# An antibody Fv against a YjbR family protein

A loop tyrosine stands out at this site on a YjbR family protein from the Terrabacteria group: in the starting antibody Fv, side chains from both VH and VL surround it. All structures and outcomes here are computed, so each verdict comes from a prediction and none from an experiment.

Target sequence: MSEHSKVTVDEAILAPVRAICLAYPEAIETETFGAPTFQVRSKNFAMLHQPEGRTAVWCKAPPGAQAAYVTSEPDRYYAPPYLGPKGWVAAWLDPERTPDWDEIAAIIDESYRLVAPKRLVARLDSE

Starting design: VH: QVQLVQSGAEVKKPGASVKVSCKASGYTFTNYFMHWVRQAPGQGLEWMGYINPDDGDTKYNEKFRGKATMTSDTSASTAYMELSSLRSDDTAVYYCARQESLFSGMAYWGQGTTVTVSS VL: DIVMTQSPSTLSASVGDRVTITCKASQDIRRFFAWYQQKPGKAPKLLISDAISLESGVPSRFSGSGSGTEFTLTISSLQPDDFATYFCQQRGIAPDTFGQGTKLEIK

Folding the sequences together gives this model.
């Protein structure tokens, strides 16, 4: 990957997302498609993309939740390309709208629980 | 240096099949989708589908379902597209292309493989 | 499927001209959109991603604009190397779709 194609995410956004994502059991940070990506057991549960010059976190959502997010708050959520048909939702994190970090953490939590092995999810419930 | 090198031109009779290869180098093959695009003589570009080499997941343009089969061999960093039951209107140049990010265009293209179907 | 409609289909122009090619999407695709240039016998070349972002090595006379359903490629002063066919592509909603192409010919 050449440095010309890499997108730099603002640390004011990246640091809170890292803090949330990497607190999960066996979560790691990697890079896919030139974007910071958080995985558990080789499966993505959160990705930071910068379409339109704005930063968004992409997460897997439960059945029906993507449509609910996008329909009720289209200025905050969208269906991302390629992953939208698989039920993923994107939440904007750009500074123009102060992120509700509790809500972002809840979306990431739902994504991790959908993606991770049941045993790792059970650890979260017992803690 | 990212490179996509496709197999050579093919001449086939109607009813035959052909398998086009696309060998990738200069990047981690499993980290990016590989797309296939066709261009009939004198015509525009037509998206055929993609494969995710990491898990083999595929998405086909409905026009090509049952006609095209996309696979990959991660140990060889090579994507394949097989066309079955060839007809004369399958005559085209077939390209593989890698997208750079999920929202970006496809920056890296193979040189194209000409498939000619004639009786 | 998202239909991408380019206009014009053919455009005749002279070296030094300013030209504009448009592409309309059948539904809102935000800026998940790209422009390509293709010369005979060659693979397409990516010019612009994210509707407005110029790819590395592409001359600054090329520019893109638009969001939602209408997108424009502008060449501010045509050079001989710019006579080619131009394609738009949407990447927002699978399956990806291309416009039918605009052939830019020397007048």

Numbering runs sequentially along each chain. The tyrosine is target Tyr82, met by VH Phe33, His35, Tyr50, Gln99 and Leu102 and by VL Arg91 and Asp96. CDR-H3 also reaches target Phe33, His49, Pro51 and Trp58. Salt bridges join VH Asp57 to target Lys86 and VL Arg30 to target Glu52.

## CDR-H2 and the Tyr82 loop

VH D54K ranks worse than the starting design, which is retained. Asp54, in CDR-H2, has no consistent contact with the target, and the lysine mutant cannot be placed reliably. The contacts therefore do not explain the cost of this charge reversal.

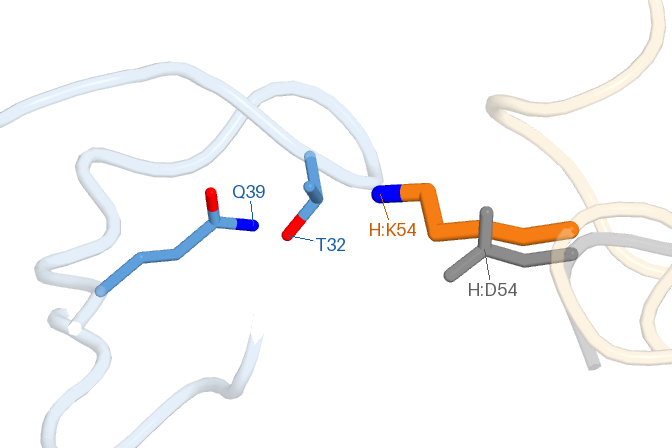
VH D54K is overlaid on the starting pose near target Thr32 and Gln39, with the old side chain gray, the new one orange and target residues blue. These views use one predicted model apiece and draw its polar contacts as dashes; a bond that most other predictions lack is treated as absent in the text.

With VL A94L, predicted affinity rises sharply, and this mutant becomes the best design so far. The CDR-L3 alanine has no stable partner, whereas leucine lies against target Tyr82. VH Gln99 meanwhile loses its contact with that tyrosine. The longer side chain plausibly fills space beside the target loop that a methyl group leaves open.

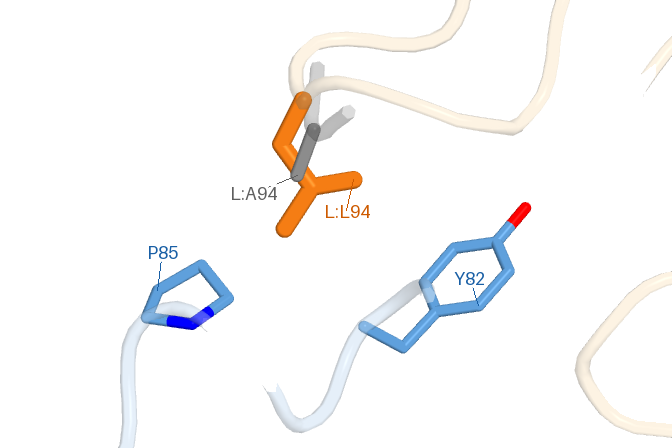
VL A94L is shown with target Tyr82 and Pro85.

## VH around target Phe33 and Trp58

VH L102V is strongly disfavored by the calculation, so leucine stays. From CDR-H3, Leu102 nestles among target Phe33, Met47, His49, Trp58, Tyr82 and Leu83, a largely nonpolar group. The valine mutant yields no dependable binding geometry. Being shorter and branched next to the backbone, valine probably cannot reach far enough into this pocket.

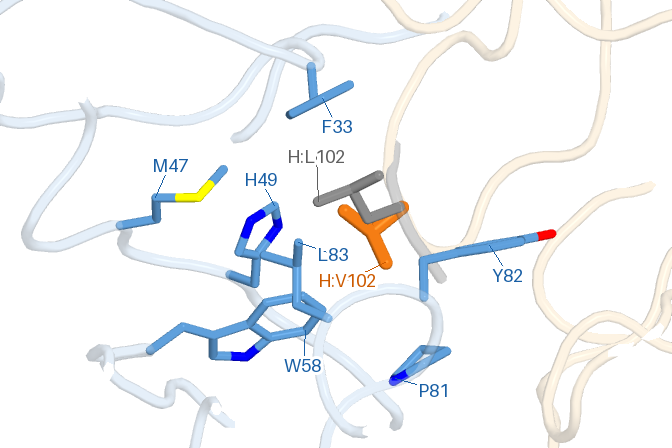
VH L102V is shown among target Phe33, Met47, His49, Trp58, Tyr82 and Leu83.

VH N31R leaves predicted affinity about the same and is not kept. Both asparagine and arginine at this CDR-H1 position hydrogen-bond to the backbone of target Glu31 and make a main-chain hydrogen bond with target Phe33, though arginine gives up the contact with target Thr32. The preserved backbone bonds may account for the tolerance.

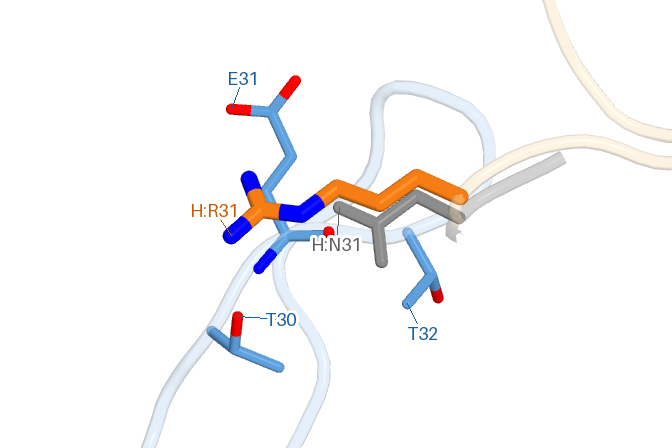
VH N31R is shown beside target Thr30, Glu31 and Thr32.

The modelled interface deteriorates badly with VH F33I, and the mutation is dropped. The CDR-H1 phenylalanine touches both target Phe33 and Tyr82, while isoleucine reaches only the former. VH Asn31 also loses its contacts with target Glu31 and Thr32, and VH Tyr32 its hydrogen bond to the backbone of target Gly34. The ring appears to bridge the target's aromatics while holding its own loop in position.

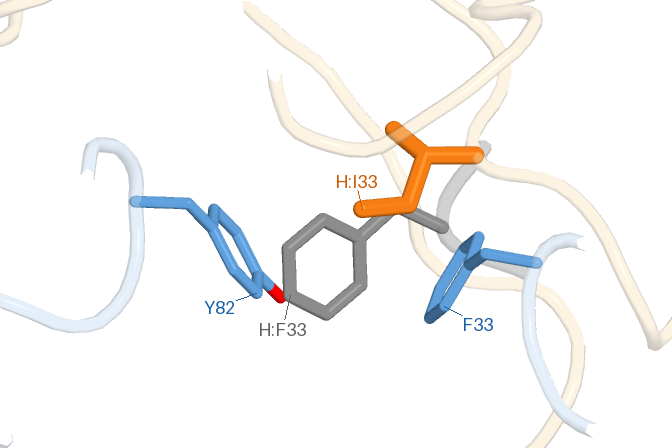
VH F33I is shown with target Phe33 and Tyr82.

VH F103V ranks better and joins VL A94L in the best design so far. Phenylalanine at this CDR-H3 position lies along target His49, Gln50 and Pro51. Valine instead meets target Pro51 and Trp58, and VH Gln99 regains contact with target Tyr82. A smaller nonpolar side chain may let the loop settle more closely.

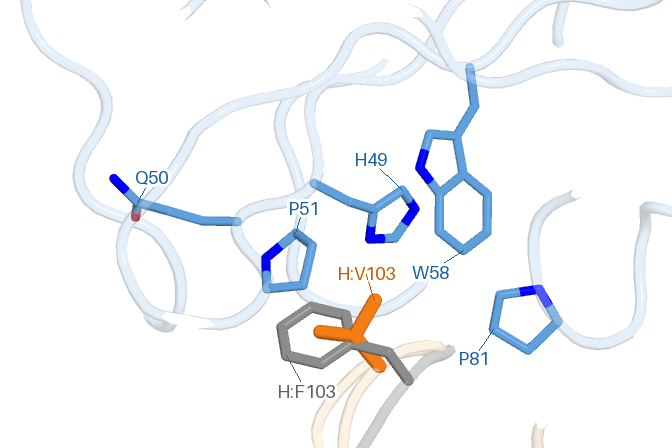
VH F103V is shown with target His49, Gln50, Pro51, Trp58 and Pro81.

## From target Ser42 to Tyr82

Made in this updated background, VH D54K has little effect on the ranking and is not retained. Aspartate only grazes target Ser42, while lysine rests against it and hydrogen-bonds to its backbone. Added contacts need not bring a predicted gain, and the earlier loss with this same mutation suggests that its effect depends on the rest of the design.

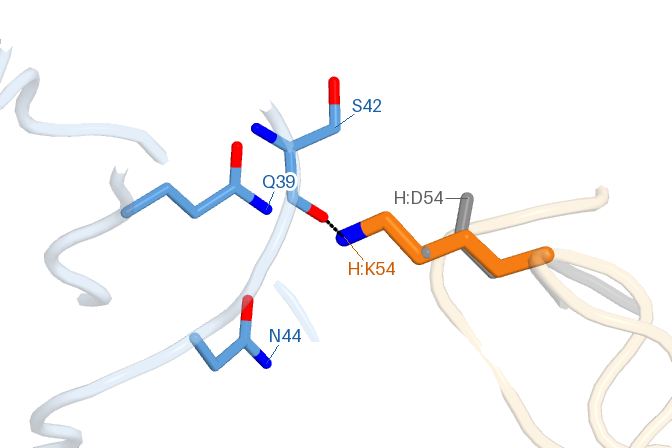
VH D54K is shown near target Gln39, Ser42 and Asn44.

VL R91Y raises predicted affinity and is carried forward. The CDR-L3 arginine both touches target Tyr82 and hydrogen-bonds to it. Tyrosine keeps the packing without that bond, and VH Val103 gains contact with target His49. One reading is that a neutral ring suits these crowded surroundings better than a charge, which is costly to remove from water.

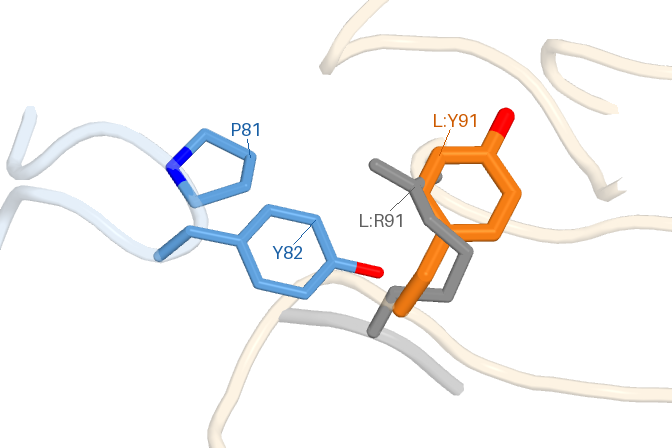
VL R91Y is shown beside target Pro81 and Tyr82.

## The borders of the aromatic patch

VH S101D ranks level with the best design so far, so serine remains. This CDR-H3 serine only brushes target Phe33, and aspartate is similarly marginal against target Phe33 and Gly34. VH Val103 loses its contact with target His49 at no evident cost, suggesting that this contact is dispensable.

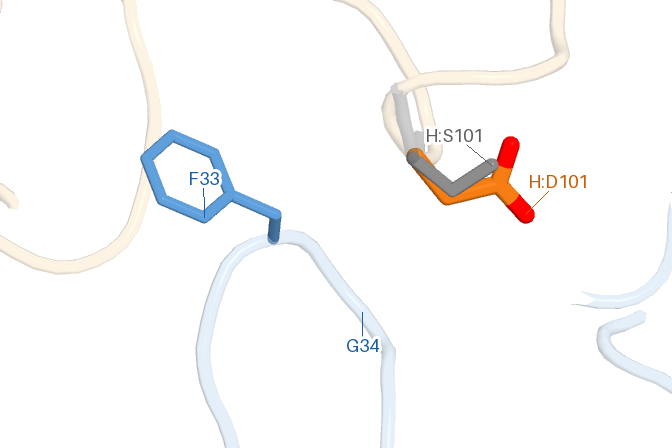
VH S101D is shown with target Phe33 and Gly34.

The calculation is indifferent to VL F32W, which is not adopted. Either ring at this CDR-L1 position sits against target Pro51, Tyr78 and Pro81. Aromatic faces pair well with proline rings, and phenylalanine seems to cover the useful surface already.

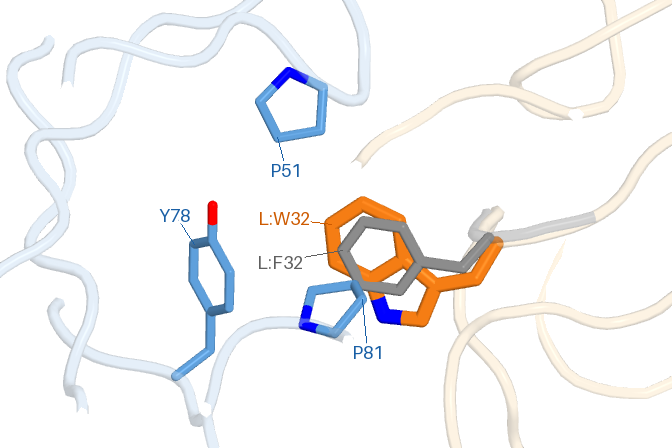
VL F32W is shown among target Pro51, Tyr78 and Pro81.

Predicted affinity holds steady with VL L94Q, and leucine is kept. Glutamine preserves the packing against target Tyr82 and adds a hydrogen bond to its backbone. That bond may merely repay the cost of taking the amide out of water.

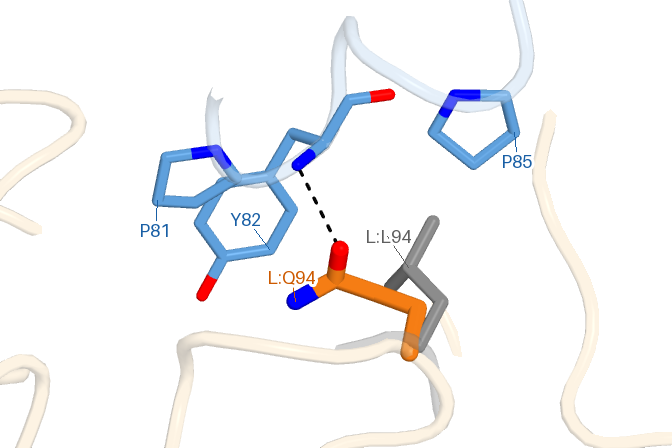
VL L94Q is shown with target Pro81, Tyr82 and Pro85.

VL L94Y also ranks about the same and is set aside. Tyrosine gives up leucine's contact with target Tyr82 and just skims target Pro85, while VH Tyr32 loses its hydrogen bond to target Gly34. Direct packing from VL position 94 onto target Tyr82 thus seems unnecessary in this background, and the contacts do not fully explain leucine's large earlier advantage over alanine.

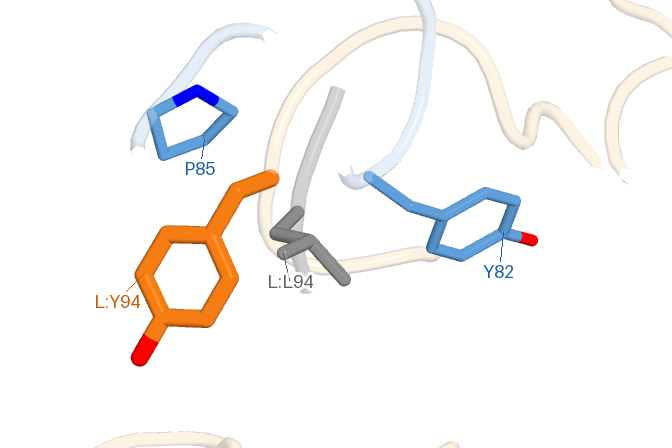
VL L94Y is shown beside target Tyr82 and Pro85.

With VH Y32H the modelled interface neither improves nor deteriorates appreciably, and tyrosine stays. Histidine retains the contact with target Phe33 but loses both the packing and the backbone hydrogen bond at target Gly34. Elsewhere, VL Arg30 picks up target Tyr78. The lost contacts may be minor, or the new one may offset them.

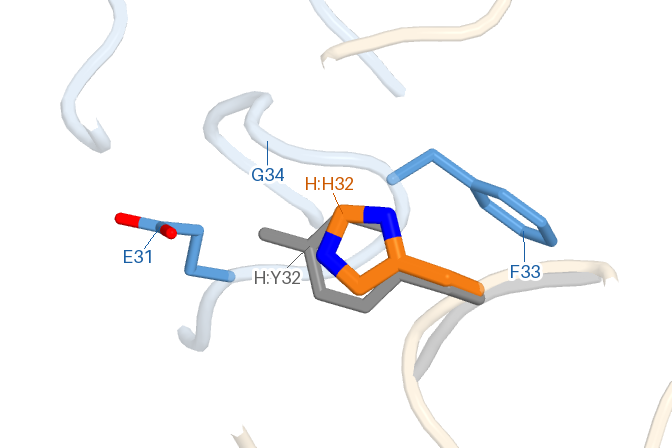
VH Y32H is shown with target Glu31, Phe33 and Gly34.

VH S101N makes no clear difference to predicted affinity and is left out. Serine's glancing contact with target Phe33 becomes equally faint contact with target Ser5, Val7 and Phe33. As with aspartate, the side chain probably engages too little to matter.

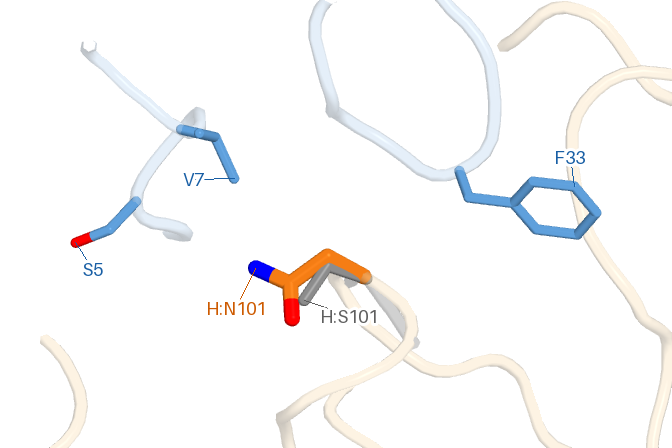
VH S101N is shown near target Ser5, Val7 and Phe33.

## The whole interface

The best design overall combines VL A94L, VH F103V and VL R91Y. It ranks far better than the start, and its interface is predicted with confidence.

Final design: VH: QVQLVQSGAEVKKPGASVKVSCKASGYTFTNYFMHWVRQAPGQGLEWMGYINPDDGDTKYNEKFRGKATMTSDTSASTAYMELSSLRSDDTAVYYCARQESLVSGMAYWGQGTTVTVSS VL: DIVMTQSPSTLSASVGDRVTITCKASQDIRRFFAWYQQKPGKAPKLLISDAISLESGVPSRFSGSGSGTEFTLTISSLQPDDFATYFCQQYGILPDTFGQGTKLEIK

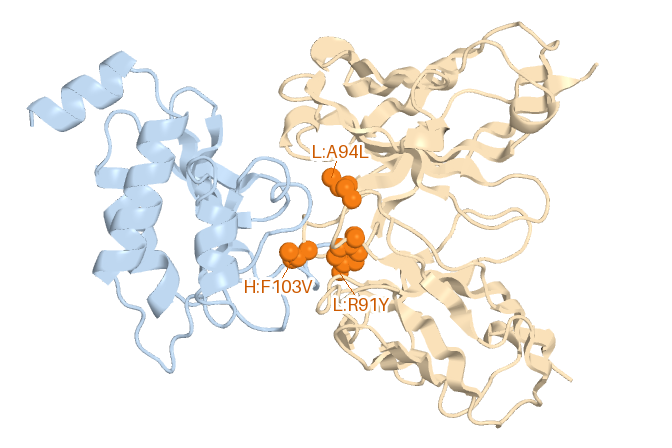
The final complex shows the target in pale blue and the binder in pale orange, with VH Val103, VL Tyr91 and VL Leu94 as orange spheres.

The predictions favor a binder that encloses target Tyr82 and fills the nonpolar surface beside it. VH Phe33 and Leu102 appear to carry the interface, with an aromatic ring spanning target Phe33 and Tyr82 and a leucine reaching toward target Trp58. Around them, the calculation prefers compact valine to phenylalanine at VH 103, and tyrosine to arginine at VL 91. At VL 94 it strongly prefers leucine to alanine, with glutamine and tyrosine matching leucine.

The final model also has hydrogen bonds from VH Gln99 and VL Asp96 to target Tyr82, and salt bridges to target Lys86 and Glu52, although no mutant directly tests them. The substitutions tried at VH 31, 32 and 101 and VL 32 offer no predicted gain, and lysine at VH 54 is neutral at best. The clearest changes to avoid are smaller, beta-branched side chains at VH 33 and 102, where being hydrophobic is not enough to preserve predicted affinity.